A nanobody against a BppU N-terminal domain-containing protein

Let us begin with a glutamate. It sat on a strand of our target, a BppU N-terminal domain-containing protein, offering a negative charge at a site that also held glutamines, threonines and isoleucines.

Here is the target sequence, possibly a single domain: MAVTVKSAENFSIDQGADFSRTLTVTTDGTTAYDISGLTLQAQMRKSYASTAATTFTCTIVSGTAGTYKLELTDVVTAALDGDTRYVYDVELILADSTIEKVHHGIITVNAEATKI

And here is the starting nanobody: QVQLVESGGGLVQPGGSLRLSCAASGFTGTILSMGWYRQAPGKQRELVARFQSDGSTYYADSVKGRFTISGDNAKNTVYLQMNSLKPEDTAVYYCNAIIRAASYGGRAQPYWGQGTQVTVSS

Folding the sequences together gives this model.
């Protein structure tokens, strides 16, 4: 049985800007799950059929509070397609090495006007 | 094939010290984290310490202040300095690495070493 619940979170990313968002892993939507010492991974893609993926940097903020950040640098976001919708998900690797999906959603990439 | 090679285990008296090392090889891709688990006879395997690729560390409460984990990302190696060892630290210590292999679309998976015995007794 899963020990976390999968939550939906949608974001916008501005092309060419640093991206950072804090998320919370929970057991039931409200109760934080302790992620101390664990590892997260996350990718975004245009579709499930796409072979191209953009990989997030995942960093634990407070393990006992279940909080972590998803981040992309401005160089990475500049390479995304503007005015384009992506899907993403986040996986938590548990202490027993099982993998749980903890977040998913839609990411909209906003095109940039400044290109210098 | 991914290989994790542990070394540094052994027999030591209470209050003594040991230093474990674990080197990862045989992969293409990125190590996200490396850590140490231990398992005493009749007990479940427990996470002892973890070194994340960003340099952050985690320690179980039972070892805080006595154990120090460090990493050399250039050598794909993690170290566990174990000081002030107690009989209850006796266990097989397993190296664990979370590695994102290029060939799996960038998906990370856990890998385990064979284990090294640490025995603390007088």
């Amino acid at each position: 049985m899963a020990v976390t619940v999968k939550s939906a979170e949608n974001f916008s990313i501005d092309q060419g800007a640093d991206f950072s968002r804090t998320l919370t892993v929970t057991t039931d939507g409200t109760t934080a799950y302790d992620i101390s010492g664990l590892t997260l991974q996350a990718q975004m893609r245009k579709s499930y059929a796409s072979t191209a993926a953009t990989t997030f940097t995942c960093t634990i903020v407070s393990g006992t509070a279940g909080t972590y950040k998803l981040e992309l640098t401005d160089v990475v976001t500049a390479a995304l397609d503007g005015d384009t919708r992506y899907v993403y998900d986040v996986e938590l690797i548990l202490a027993d090495s099982t993998i749980e999906k903890v977040h998913h959603g839609i990411i909209t990439v906003n095109a940039e006007a400044t290109k210098i | 094939q991914v290989q994790l090679v542990e070394s540094g285990g052994g027999l030591v008296q209470p209050g003594g010290s040991l230093r474990l090392s674990c080197a990862a090889s045989g992969f293409t891709g990125t190590i996200l984290s490396m850590g140490w688990y231990r398992q005493a006879p009749g007990k479940q395997r427990e996470l002892v310490a973890r070194f994340q690729s960003d340099g952050s560390t985690y320690y179980a409460d039972s070892v805080k202040g006595r154990f120090t984990i460090s990493g050399d990302n250039a050598k794909n190696t993690v170290y566990l300095q174990m000081n002030s060892l107690k009989p209850e630290d006796t266990a097989v210590y397993y190296c664990n690495a979370i590695i994102r292999a290029a060939s799996y679309g960038g998906r990370a998976q856990p890998y385990w070493g064979q284990g090294t015995q640490v025995t603390v007794s007088s």

Residues are numbered sequentially along each chain, without an antibody scheme. That glutamate, Glu91, faced the binder's CDR3 loop, while CDR1 and CDR2 met the target from Ser36 to Thr39. Every structure and outcome here reflects how a prediction model saw the interface, and none was measured in a laboratory. A script made each design from the best one so far, which I will call the parent.

1. We start with R50I+Y58H, both in CDR2. Arg50 had hydrogen-bonded to the backbone of the target's Gly37, and Tyr58 had rested against Ser36 and Gly37. The calculation strongly disfavored this design. It could not place the binder reliably, perhaps because the hold on that target loop had been disturbed.

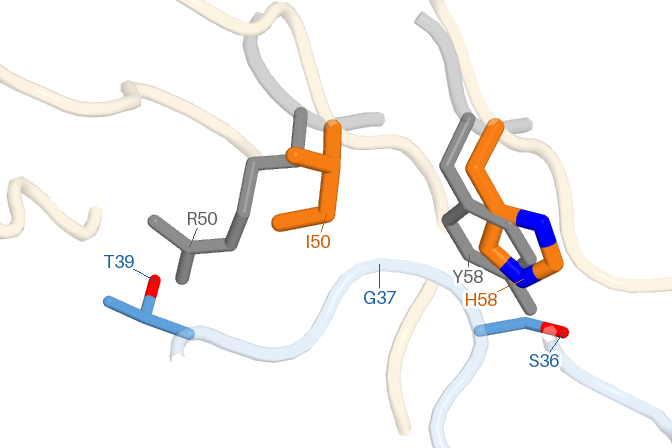
R50I+Y58H near target Ser36, Gly37 and Thr39, with old side chains gray, new ones orange and target residues blue. Each close-up shows one of several predicted models, with close polar atoms joined by dashes; the description keeps to bonds found in a majority of the models.

2. In L32I+R100G, the old leucine had lain against the target's Thr39 and the arginine against Thr55. The result was a poorer predicted binder. Ile32 only grazed target Thr39 and Gln41, and Gly100 made no lasting contact, so thinner packing at either position could have been responsible.

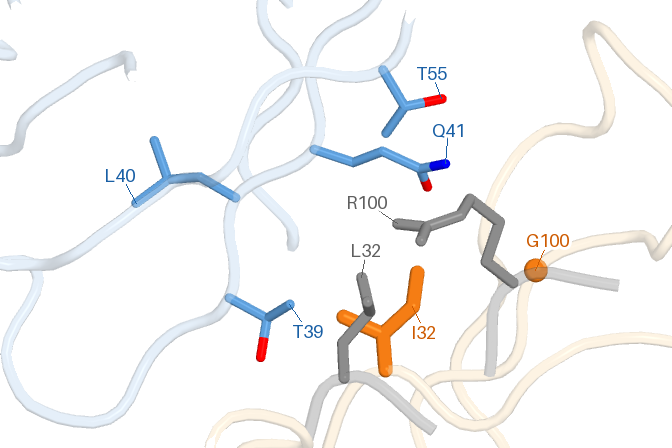
L32I+R100G beside target Thr39, Gln41 and Thr55.

3. Next came R50V+R107N. Arg50 had bonded to the target's Gly37, while Arg107 had formed a salt bridge with Glu91, close to the like charge of Lys101. This was a predicted loss. No dependable arrangement emerged, and the effects of removing each arginine could not be separated.

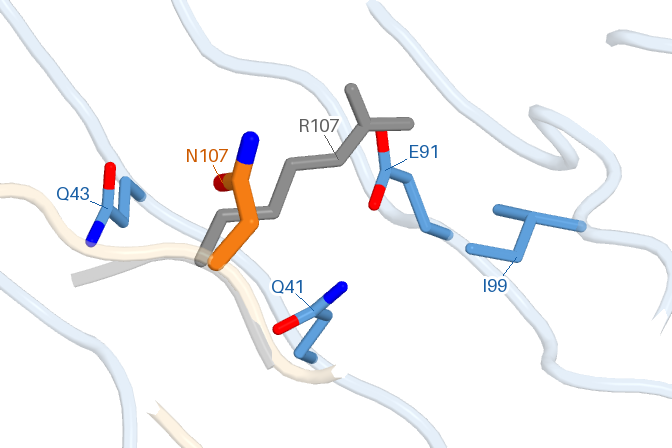
R107N with target Gln41, Gln43, Glu91 and Ile99.

4. D54Y changed a CDR2 aspartate that had only brushed the target's Thr59. The predicted gain was large, and this design became the parent. Tyr54 lay against Thr59 and hydrogen-bonded to the backbone of target Ile60. The longer side chain probably spanned a gap, supplying a ring for packing as well as a polar tip.

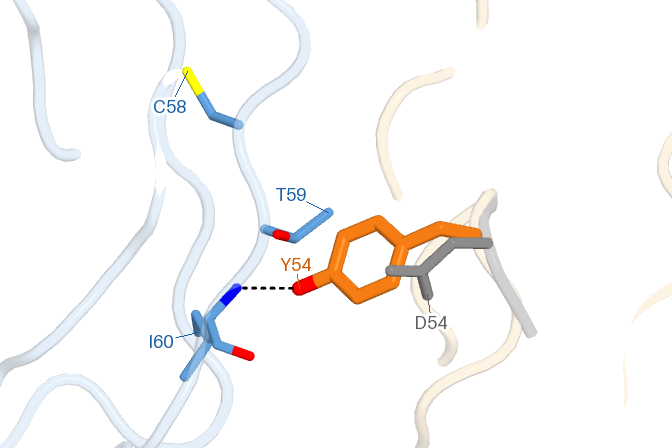
D54Y beside target Cys58, Thr59 and Ile60.

5. Q52L+R107T replaced the glutamine bonded to the backbone of target Leu38 and the arginine paired with Glu91. It was a far poorer predicted binder than the parent. The model found no trustworthy placement. Leucine's side chain cannot hydrogen-bond and threonine cannot form a salt bridge, and either may have mattered.

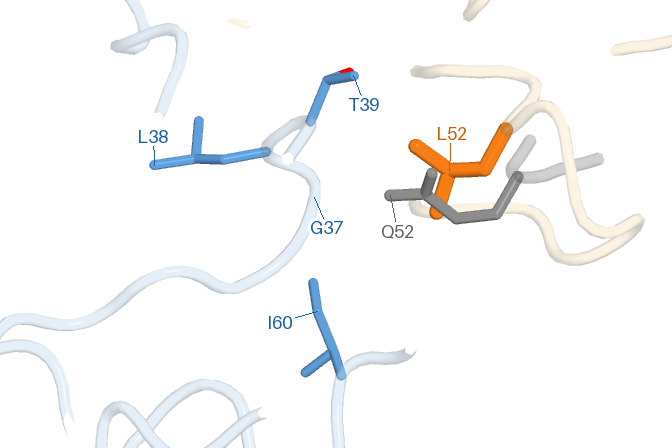
Q52L among target Gly37, Leu38, Thr39 and Ile60.

6. Now consider S33G+A102P. Ser33 in CDR1 had hydrogen-bonded to the target's Thr39, whereas Ala102 in CDR3 had no regular partner. A large predicted loss followed, with the binder's position uncertain. The missing hydroxyl was one possible cause, and a loop constrained by proline was another.

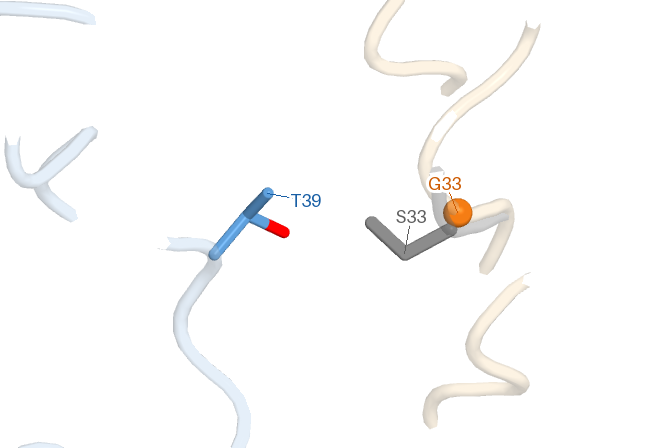
S33G next to target Thr39.

7. I99F+A108P altered CDR3, where the binder's Ile99 had made no consistent contact and the backbone of Ala108 had bonded to target Gln41. The pair was heavily disfavored by the calculation, which settled on no convincing complex. Proline lacks a backbone amide hydrogen and might have disrupted that pairing, though the phenylalanine could also have reshaped the loop.

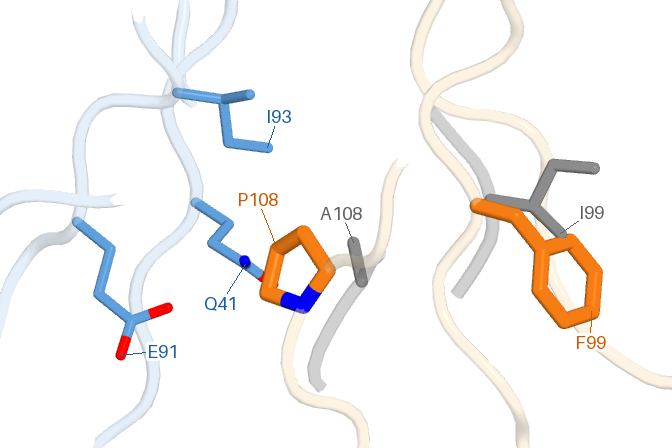
I99F+A108P laid onto the earlier design's pose, with target Gln41, Glu91 and Ile93.

8. A102S+R107Y changed the alanine with no regular partner and the arginine near target Glu91 and Lys101. The calculation favored it, and both changes were carried forward. Ser102 still made no lasting contact. Tyr107 nestled against target Gln41, Ala42, Gln43 and Glu91, hydrogen-bonding to the backbones of Gln43 and Asp89 and to the Asp89 side chain. That broad fit, without repulsion from Lys101, plausibly outweighed the lost salt bridge, although the serine may have contributed.

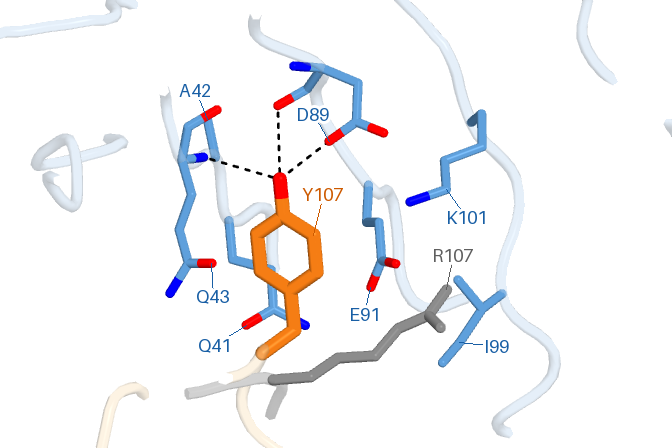
R107Y with target Gln41, Ala42, Gln43, Asp89, Glu91 and Lys101.

9. In N96R+A108F, the asparagine had just reached the target's Ser97, and the alanine had bonded through its backbone to Gln41. This proved a much poorer predicted binder. With no reliable structure to inspect, I can only suggest that one or both larger side chains crowded the interface.

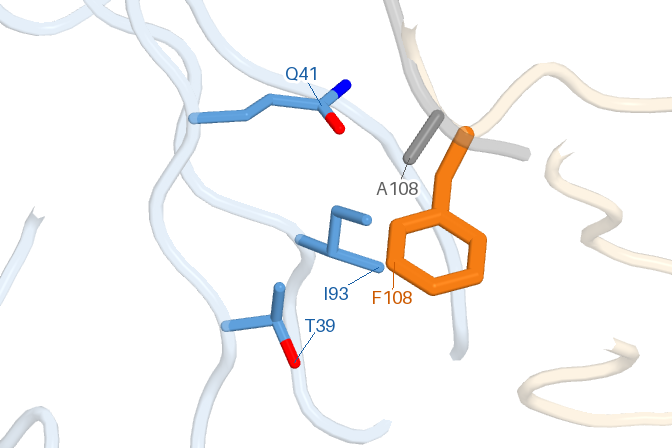
A108F near target Thr39, Gln41 and Ile93.

10. Y107I stood alone, replacing the tyrosine that had reached from the target's Gln41 strand to Asp89 and Glu91. It brought a predicted loss. Ile107 merely skimmed Gln41 and Glu91, and binder Gly105 lost a backbone bond to target Arg45, although binder Trp112 gained a bond to Ser97. Hydrophobic bulk apparently could not substitute for the ring and its hydroxyl.

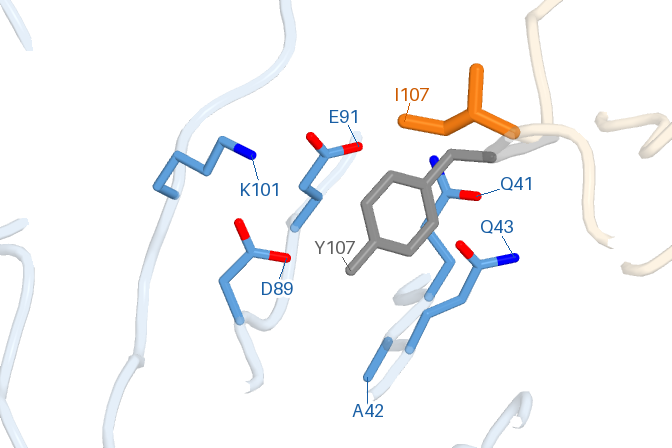
Y107I beside target Gln41, Gln43, Asp89 and Glu91.

11. Y58L+G105Y exchanged the tyrosine lying on target Ser36 and Gly37 and the glycine whose backbone bonded to Arg45. The design was strongly disfavored, and the calculation left its docking unresolved. Position 58 may have needed its ring, or the loop may have needed glycine's flexibility at 105.

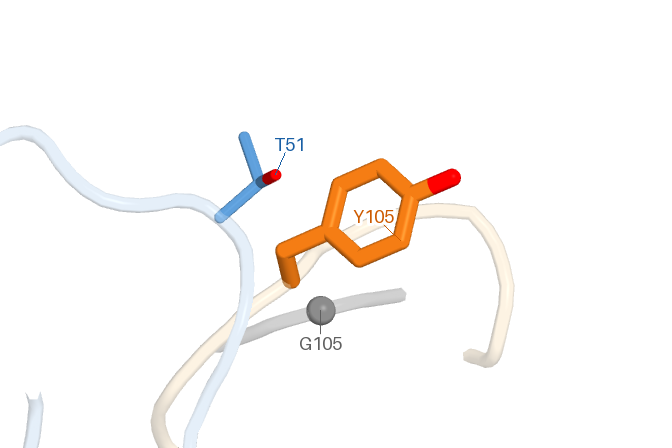
G105Y near target Thr51.

12. Take R100M+Y107D. Arg100 had leaned on the target's Thr55, and Tyr107 had bonded to Gln43 and Asp89. Here the predicted loss was large. Met100 made only glancing contact with target Gln41, Gln43 and Thr55, while Asp107 put a negative charge beside Glu91. Repulsion and the missing ring probably outweighed new packing between binder Leu32 and target Gln41.

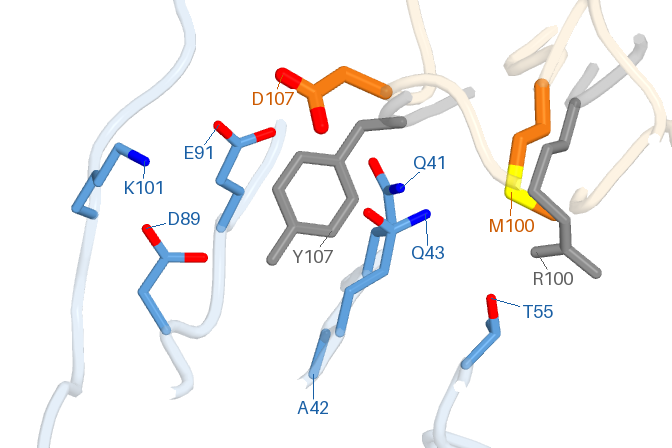
R100M+Y107D with target Gln41, Gln43, Thr55, Asp89 and Glu91.

13. Y58R+Y107R put arginines in place of the tyrosines covering the target's Gly37 loop and Gln41 strand. That made a far poorer predicted binder, with no well-defined placement. Any renewed attraction to target Glu91 seemingly failed to compensate for the lost aromatic surfaces.

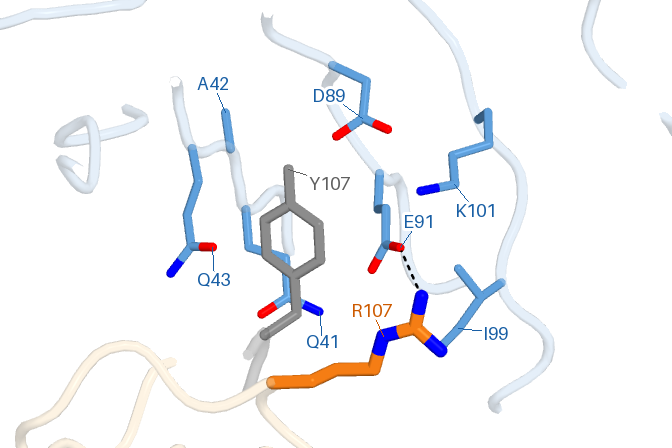
Y107R among target Gln43, Asp89, Glu91 and Lys101.

14. S33M+A108L enlarged the serine bonded to target Thr39 and the alanine bonded to Gln41. The calculation disfavored this by a wide margin. Met33 pressed against target Thr39 and Ile93, and Leu108 against Gln41 and Ile93, but the binder shifted. Its Gln52 switched from target Leu38 to Thr39, and its Leu32 and Leu47 lost their packing, despite new contacts with target Asp96 and Ser97. The added bulk may have forced a less suitable fit.

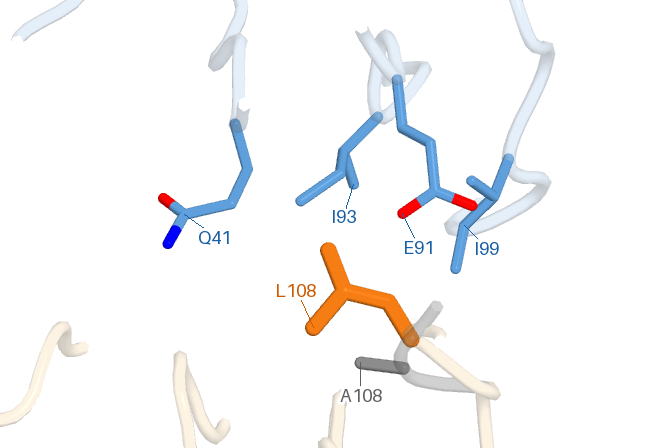
A108L with the old binder laid onto the new pose, near target Gln41, Glu91 and Ile93.

15. Y54H swapped one ring for another where tyrosine had met the target's Thr59 and Ile60. The outcome was a large predicted loss. His54 bonded to the backbone of target Cys58 instead. Binder Leu32 and Gln52 gained contacts, but Gly105 and Gly106 lost their backbone bonds and Tyr107 came off target Gln41. Tyrosine's greater reach may therefore have helped seat the whole binder.

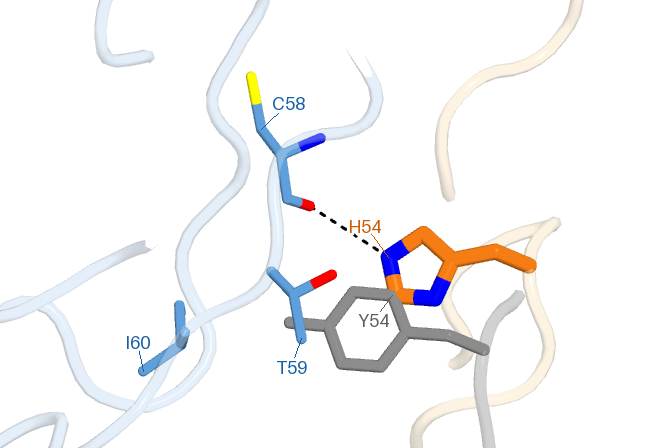
Y54H next to target Cys58, Thr59 and Ile60.

16. Y54D+Y107R restored starting residues where tyrosines had engaged the target around Ile60 and Gln43. This was a much poorer predicted binder than the parent. Asp54 scarcely reached target Thr59, Arg107 regained its salt bridge to Glu91 near Lys101, and binder Trp112 rested on Ser97. The charged residues apparently offered less than the tyrosines' packing and hydrogen bonds.

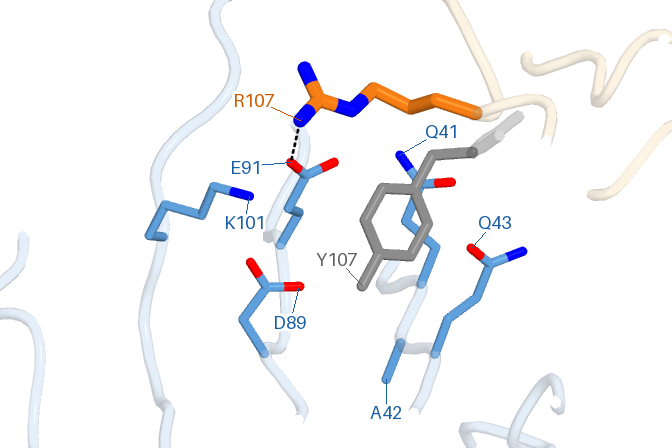
Y107R beside target Gln41, Asp89, Glu91 and Lys101.

17. In Q52Y+G106I, the glutamine had bonded to the backbone of target Leu38, and the glycine's backbone to Gln43. A predicted gain made this the new parent. Tyr52 bonded to the backbones of target Gly37 and Leu38 and lay against both, as well as Ile60. Ile106 kept the bond to Gln43, and binder Trp112 gained one to Ser97. The contacts suggested a fuller fit at 52, but neither change was tested alone.

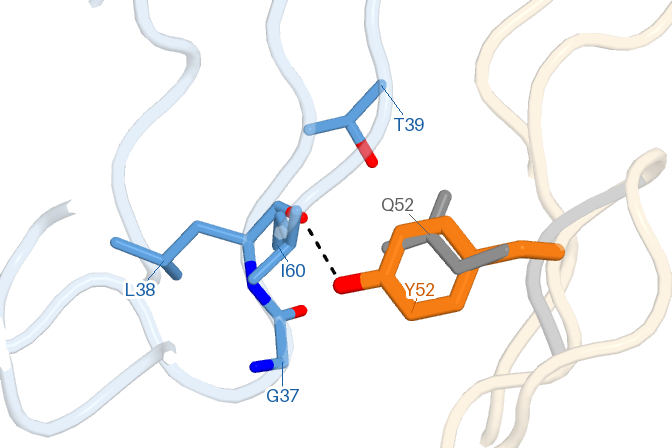
Q52Y with target Gly37, Leu38, Thr39 and Ile60.

18. R50H+Y107N replaced the arginine bonded to target Gly37 and the tyrosine bonded to Gln43 and Asp89. It was sharply disfavored by the calculation. His50 preserved the Gly37 bond, while Asn107 touched target Gln41 and bonded to Glu91. Binder Pro110 gained packing on Ile93, but binder Tyr37 and Gly105 lost bonds to target Ala95 and Arg45. The smaller footprint at 107 seemed the likelier cause, though it was not isolated.

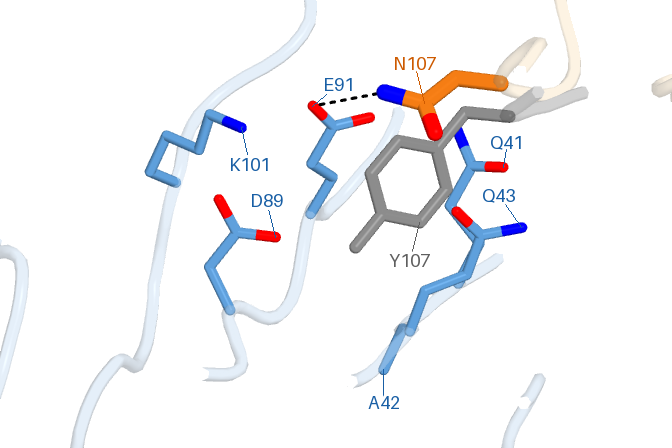
Y107N near target Gln41, Gln43, Asp89 and Glu91.

19. Y107L+A108E changed that same tyrosine and the neighboring alanine, both of which had contacted target Gln41. The predicted loss was large. Leu107 sat against target Gln41 and Glu91, and Glu108 touched and hydrogen-bonded to Gln41, but the binder's Tyr37, Gly105 and Ile106 all lost hydrogen bonds. Together the changes may have loosened CDR3 from the target's strand.

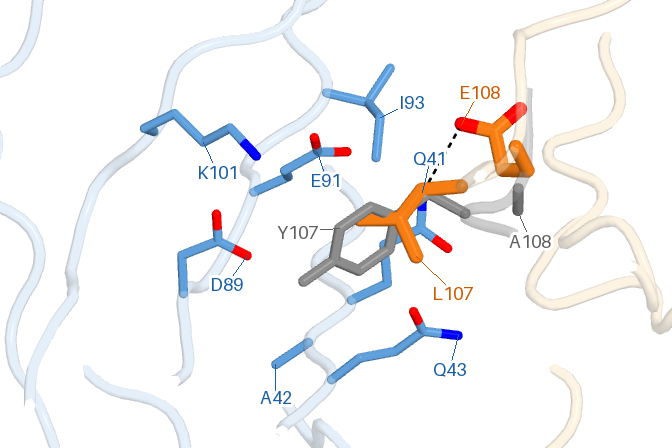
Y107L+A108E among target Gln41, Gln43, Asp89, Glu91 and Ile93.

The best overall was design 17, a far better predicted binder than the start, with a confidently modelled interface. It carried Q52Y+D54Y+A102S+G106I+R107Y.

Here is its sequence: QVQLVESGGGLVQPGGSLRLSCAASGFTGTILSMGWYRQAPGKQRELVARFYSYGSTYYADSVKGRFTISGDNAKNTVYLQMNSLKPEDTAVYYCNAIIRASSYGIYAQPYWGQGTQVTVSS

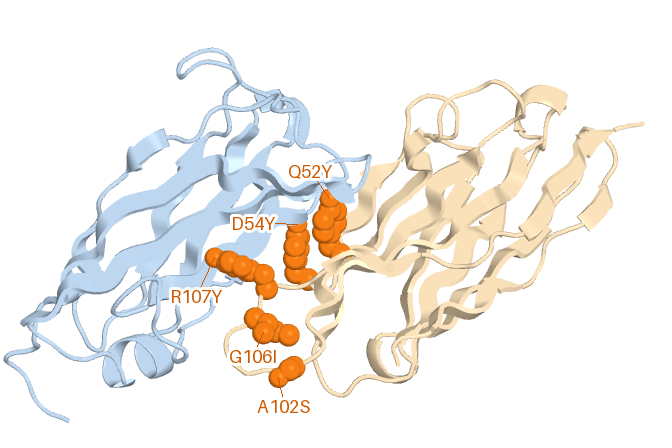
The whole final complex, with the target pale blue, the binder pale orange and side chains that differ from the start as orange spheres.

So what did this target want? The predictions favored tyrosines that could both pack against its surface and hydrogen-bond to its backbone. The clearest cases were binder position 54, against target Thr59 and Ile60, and position 107, between target Gln41, Gln43, Asp89 and Glu91. Tyrosine at 52 was favored in company with isoleucine at 106.

Around those rings, the favored designs kept a small hydrogen-bonding serine at 33 facing target Thr39, and Arg50 and Tyr58 on the target's Gly37 loop. They also kept Gly105 and Ala108 small, with the CDR3 backbone bonded along the target from Gln41 to Arg45. Support for these choices was less direct, since they were only changed in pairs.

The predictions argued against shorter or aliphatic replacements for Tyr107, against histidine or aspartate at 54 and, more tentatively, against bulk at 33, 105 or 108. As for the target glutamate we began with, designs that faced it with either charge fared worse in the calculation than a parent that laid a neutral tyrosine against it.